# Fitting a minibinder to a cyanobacterial S9 peptidase

The surface covered by the binder ran from the target's helical N-terminal region, across an exposed beta strand, to helices near its C terminus. It was largely hydrophobic, with polar and charged groups at its margins. The target was a peptidase S9 prolyl oligopeptidase catalytic domain-containing protein from Nostocales. All structures and effects described here are predictions, and none rests on a binding measurement.

Target sequence: MPSRKDFLSNPYLTEDLKIKPEQIIVFGRSVGGGSAIDLAARKPIAGLIIESTFTSAFRVVVPFPILPFDKFNNLEKIKKVKVPVLVMHGKLDDIVPFEHGEKLFAAVTTPKLYLWVEDANHNDFFEVAQEKYGQKLREFAELVSKN

Starting binder, 75 residues: MIFLAFTKDGAVVGLSSDNTFIVERLAKKLEAKSDNPDFKVKPDGNHLFVRFSKKSNSDAYDEMFDIVAELAKEL

The binder's first strand paired with the target's exposed strand, with Ile2 and Leu4 making backbone hydrogen bonds to target Phe27 and Ile25. The rest of its sheet faced the target's N-terminal region, while its second helix lay near target Phe126 and Arg138. Each candidate was made from the running best and compared with it, beginning with the starting design.

## The first strand and the face of the sheet

The first candidate's edits, F3N and A5K, made predicted binding much weaker. On the binder's first strand, Phe3 had packed against target Phe7, Leu13 and Ile24, and Ala5 against target Ile19 and Ile24. The variant had no reliable pose, so its contacts could not be read. An amide and a long charged side chain probably suited this oily surface poorly, though their effects could not be separated.

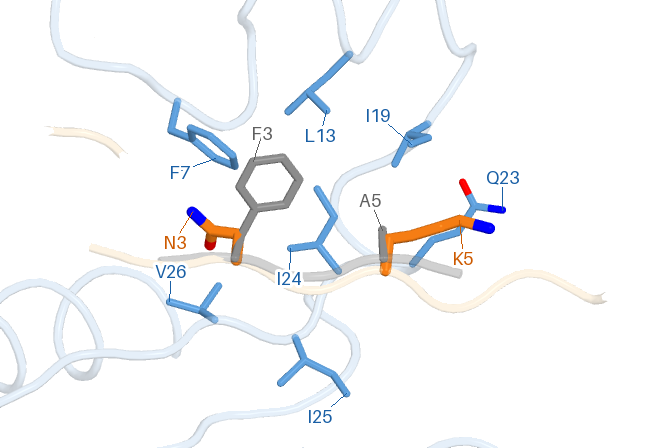
F3N and A5K beside target Phe7, Leu13, Ile19 and Ile24, with old side chains gray, new ones orange and target residues blue. Here and below, any dashes link polar atoms that lie close in one sampled model; only those that persist from model to model count as bonds in the text.

Swapping in M1S and F49Y was predicted to leave a far weaker binder. Binder Met1 had reached target Val26, Ser35, Ala36 and Leu39, whereas serine only grazed the surface. On the fourth strand, Tyr49 kept phenylalanine's packing on target Asn10, Tyr12 and Leu13 and added a hydrogen bond to Asn10, while binder His47 lost its own. Removing methionine's long nonpolar chain was a plausible cost.

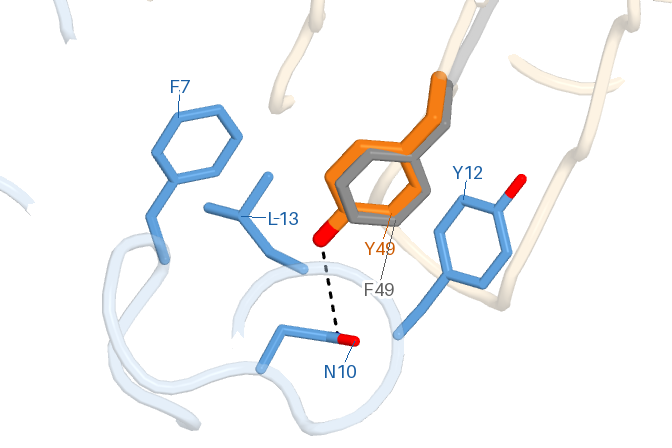
F49Y beside target Phe7, Asn10, Tyr12 and Leu13.

Model output for S16R with D62N showed impaired binding. On the binder's second strand, Ser16 had rested against target Phe7, but arginine merely brushed target Lys5. On the second helix, Asp62's salt bridge to target Arg138 became a hydrogen bond from neutral asparagine, and binder Tyr61 lost contact with that arginine. Giving up the charge pair may have contributed.

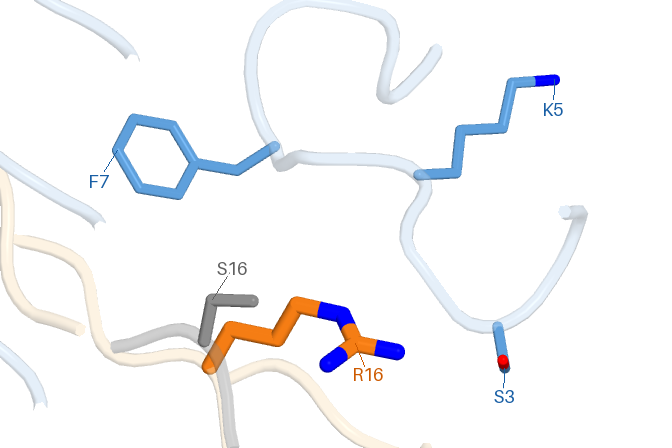
S16R near target Ser3, Lys5 and Phe7.

Next came A5R, K42W and F49S: a much worse binder, by prediction. The original binder residues had contacted target Ile19 and Ile24 (Ala5), Tyr12 (Lys42, on the third strand), and Asn10, Tyr12 and Leu13 (Phe49). No dependable pose emerged. This was the second time a long cation had replaced Ala5, suggesting crowding or charge burial, but the other edits could also have mattered.

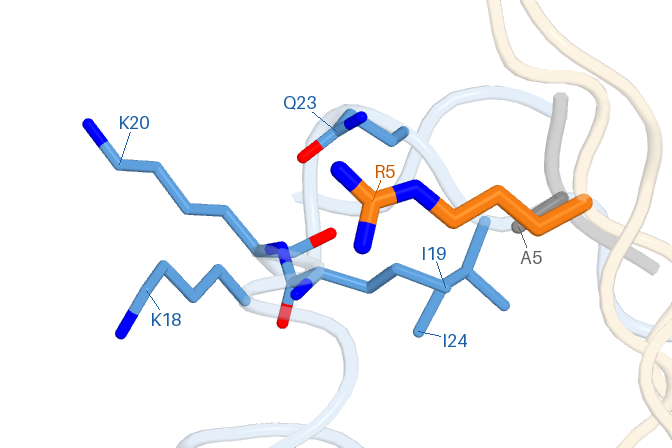
A5R near target Ile19, Gln23 and Ile24, with the variant laid onto the earlier design's pose.

The F3Y, F6K and F49N variant's computed affinity was roughly maintained. Binder Tyr3 preserved the ring's packing and added a hydrogen bond to target Asn10. Binder Asn49 also bonded to Asn10 and still touched target Tyr12, but no longer Leu13. Binder Lys6 gave up phenylalanine's contact with target Ala141 and hardly reached Gln23. The new polar contacts may have offset the lost packing. The starting design remained the running best.

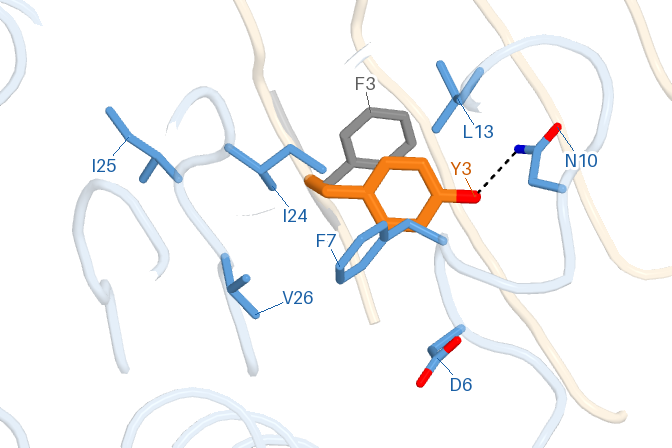
F3Y among target Phe7, Asn10, Leu13 and Ile24.

## The strand pairing and the second helix

The predicted outcome of L4V with F65L was a loss of binding. Binder Val4 kept the backbone hydrogen bond to target Ile25, but not leucine's side-chain packing. On the second helix, Phe65 had lain against target Leu137 and Arg138, whereas leucine touched Gly134 and Leu137. A flat aromatic ring can rest along an arginine side chain, and leucine may have been a poor substitute.

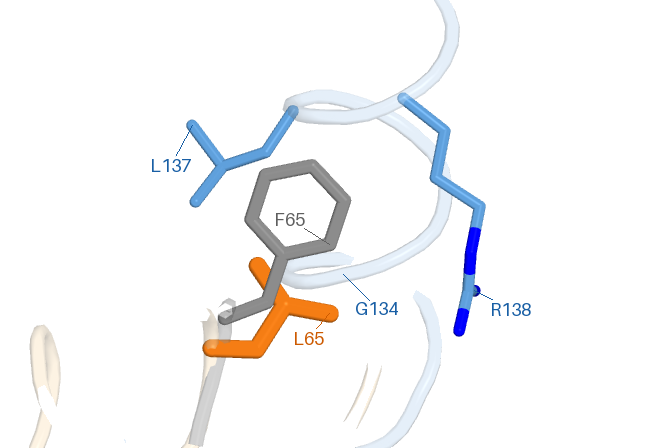
F65L beside target Gly134, Leu137 and Arg138.

Together, F49Y and F65L made modelled binding weaker. Binder Tyr49 added hydrogen bonds to target Asn10 and the backbone of Phe7, again as binder His47 lost its bond to Asn10. Binder Leu65 again missed target Arg138. Both edits had now appeared twice in poorer candidates, though neither alone. Extra hydrogen bonds need not pay off, since polar groups must shed water to form them.

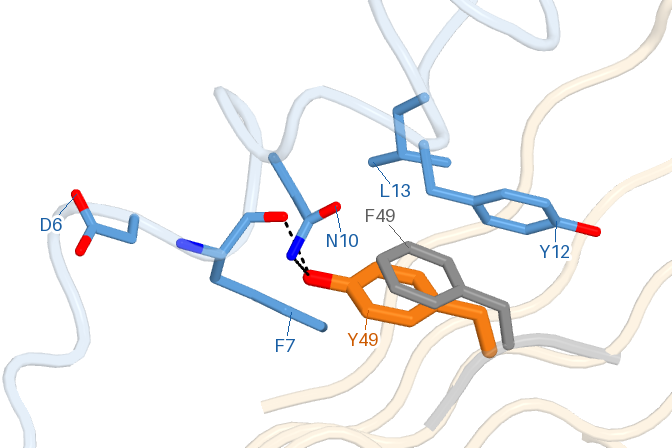
F49Y near target Asp6, Phe7, Asn10, Tyr12 and Leu13.

Swapping in L4I and A69I gave what was expected to be a stronger binder, and this candidate became the running best. Binder Ile4, like valine earlier, kept only the backbone bond to target Ile25, so leucine's packing there seemed dispensable. Binder Ile69 met target Phe126 and Tyr133, as alanine had. Elsewhere, binder Phe6 gained a backbone hydrogen bond to target Gln23 and binder Phe65 reached target Ala141, while a few other contacts lapsed. A small reseating of the binder might explain the gain, which could not be assigned to either edit.

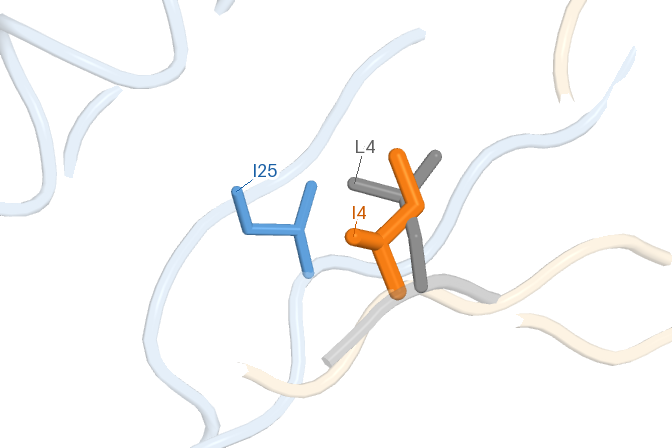
L4I beside target Ile25.

Model output for I4D, A5M and V12A indicated severely impaired binding, with no trustworthy pose. Binder Ile4 had paired with target Ile25, Ala5 had touched target Ile19, and Val12 had packed on target Leu17 and Ile19. Aspartate favors beta strands poorly, methionine needs more room than alanine, and alanine covers less surface than valine. Any of these could have disrupted the fit.

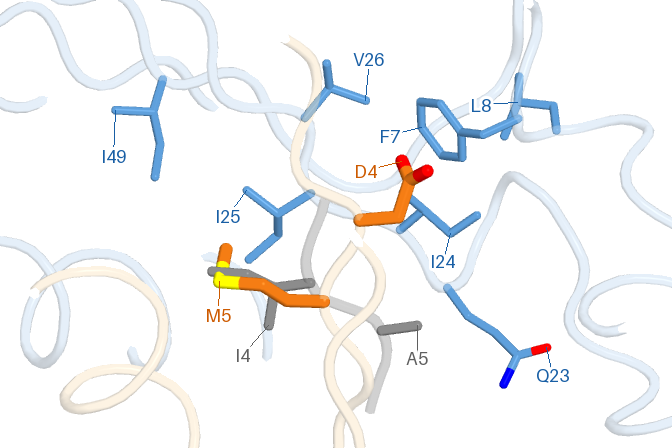
A5M and I4D near target Gln23, Ile24, Ile25 and Val26, with the variant laid onto the earlier design's pose.

## The sheet against the target's N-terminal region

The next candidate carried F3I and S16R: a better binder in the model, and the new running best. Binder Ile3 packed on target Phe7 and Leu13 and recovered Ile24, which phenylalanine had ceased to touch. Binder Arg16 now lay against target Phe7, which serine had been only skimming. Binder Ala5 regained target Ile24, and binder His47 its bond to target Asn10. A compact, strand-favoring isoleucine may have let the sheet settle closer. Since S16R had also appeared in a poorer candidate, its value remained uncertain.

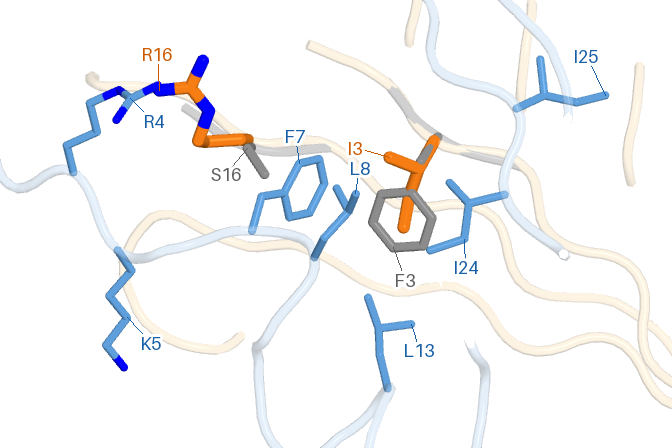
F3I and S16R near target Lys5, Phe7, Leu13 and Ile24.

The K28R and R51T variant's predicted affinity stayed about the same, and the edits were not kept. Binder position 28, on the first helix, made no lasting target contact with either residue. On the fourth strand, Thr51 retained arginine's contact with target Leu17 and added Tyr12, suggesting that this contact did not need a positive charge.

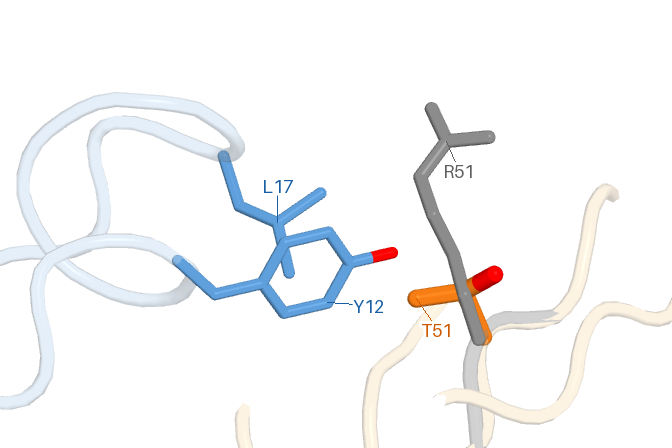
R51T beside target Tyr12 and Leu17.

The computed outcome of A5M, K42F and F49V was a large loss of binding. No convincing pose remained to show what replaced binder Ala5's packing on target Ile19 and Ile24, or that of binder Lys42 and Phe49 around target Tyr12. As asparagine at binder position 49 had been tolerated in one combination, ring loss was an incomplete explanation. Enlargement of Ala5 was again a suspect, even without a charge.

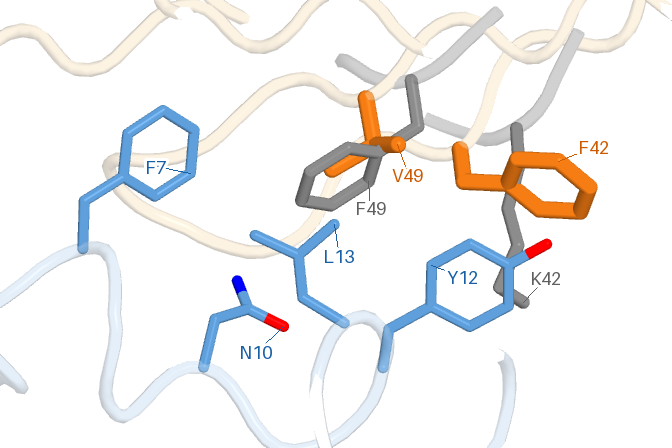
F49V and K42F near target Phe7, Asn10, Tyr12 and Leu13.

A5K, R51L and L75Y made predicted binding far weaker. Binder Lys5 kept target Ile19 but traded Ile24 for Gln23, and its neighbors shifted: binder Phe6 lost its bond to Gln23, and binder Thr7 lost Ile19. Binder Leu51 touched target Tyr12 and Leu17, as the tolerated threonine had. At the binder's C terminus, Tyr75 met target Gly32 instead of leucine's partners, Phe27 and Arg29. The shifts were consistent with too little room at position 5, although Tyr75 may have added to the loss.

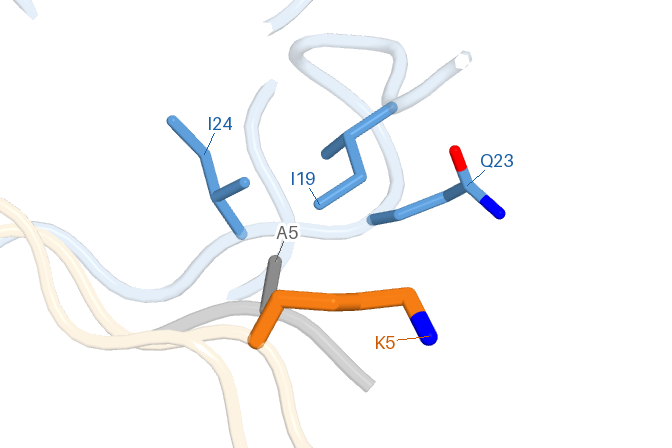
A5K beside target Ile19, Gln23 and Ile24.

## The rim of the interface

Swapping in I2M and L75E was expected to leave a weaker binder. Binder Met2 preserved both the backbone bond and the packing with target Phe27. Binder Glu75, however, lost leucine's contact with Phe27 and scarcely touched target Arg29, forming no salt bridge despite the opposite charge. Binder Ala72 also lost Phe27, so poorer cover of that ring was a reasonable explanation.

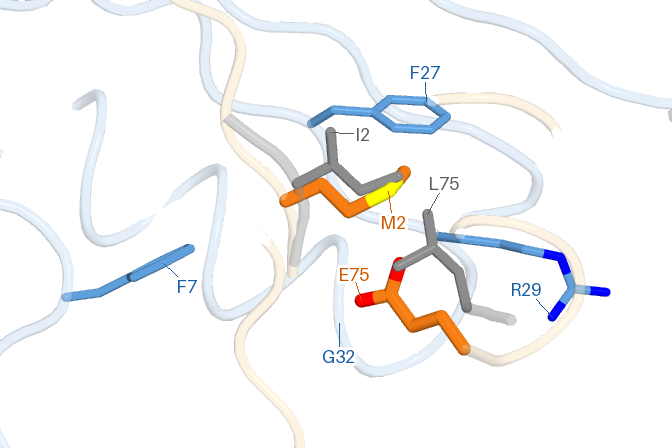
I2M and L75E near target Phe7, Phe27, Arg29 and Gly32.

Model output for E24D, L26M and I69G showed improved binding, and all three entered the running best. Binder positions 24 and 26, on the first helix, had no stable target contact before or after. Binder Gly69 only grazed target Phe126 and Tyr133, where isoleucine had packed. Nearby, binder Val68 gained target Leu137, Glu70 gained target Phe126, and Lys73 formed a salt bridge with target Glu127, although some contacts elsewhere were lost. The helix may have reseated, but isoleucine and glycine had each accompanied a gain, so no simple size rule followed.

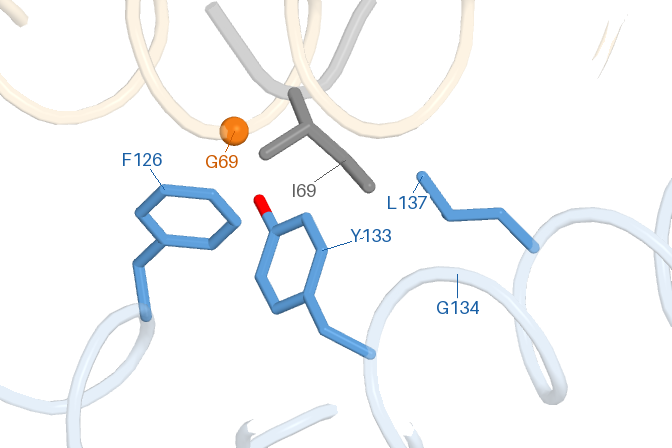
I69G near target Phe126, Tyr133, Gly134 and Leu137.

Then came H47D and D66Q: no real change in predicted binding, and neither was carried forward. On the binder's fourth strand, Asp47 reproduced histidine's contact with target Phe7 and its hydrogen bond to Asn10, so either polar group seemed adequate. On the second helix, Gln66 packed on target Phe126, which aspartate had hardly reached. New backbone hydrogen bonds to target Lys5 and Arg138 brought no evident benefit.

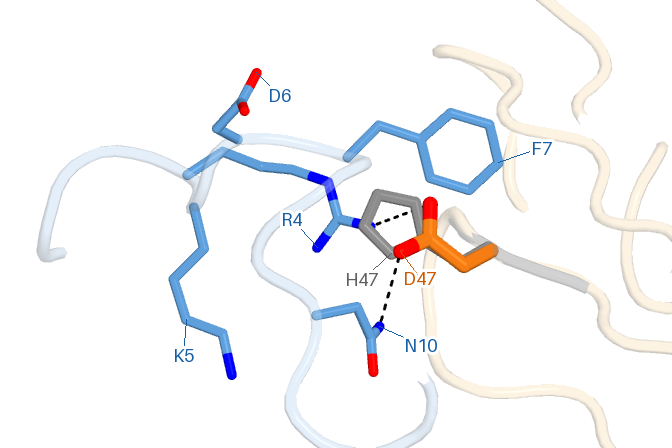
H47D near target Lys5, Phe7 and Asn10.

## What the target wanted from a binder

The best design overall carried F3I, L4I, S16R, E24D, L26M and I69G. It had a confidently modelled interface and was predicted to bind far better than the start.

Final binder: MIIIAFTKDGAVVGLRSDNTFIVDRMAKKLEAKSDNPDFKVKPDGNHLFVRFSKKSNSDAYDEMFDIVGELAKEL

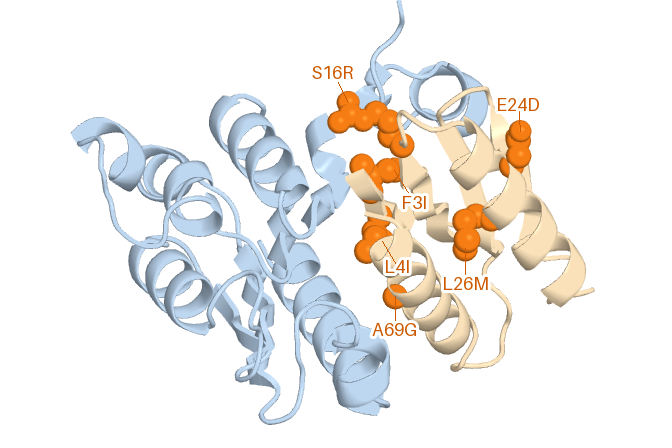
The whole final complex, with the target pale blue, the binder pale orange and side chains that differ from the start as orange spheres.

Because edits always came in groups, preferences at single positions remained inferences. The predictions favored a hydrophobic first strand, paired through binder positions 2 and 4 with target Phe27 and Ile25. They favored methionine at binder position 1, reaching target Val26 and Leu39, and isoleucine at positions 3 and 4, although rings also fitted at 3. The most consistent pattern was alanine at position 5, against target Ile19 and Ile24: every candidate with a longer residue there fared far worse in the model.

Around this strand, the predictions favored binder Phe65 and Asp62 beside target Arg138, binder Leu75 near target Phe27 and Arg29, and binder Lys73 opposite target Glu127. Near target Asn10, they accepted histidine or aspartate at binder position 47 and left phenylalanine unbeaten at 49. Binder positions 51 and 69 appeared more permissive. The changes they disfavored were enlarging binder Ala5, shortening Met1, removing the ring of Phe65 or the charge of Asp62, and putting asparagine or aspartate into the hydrophobic middle of the pairing strand.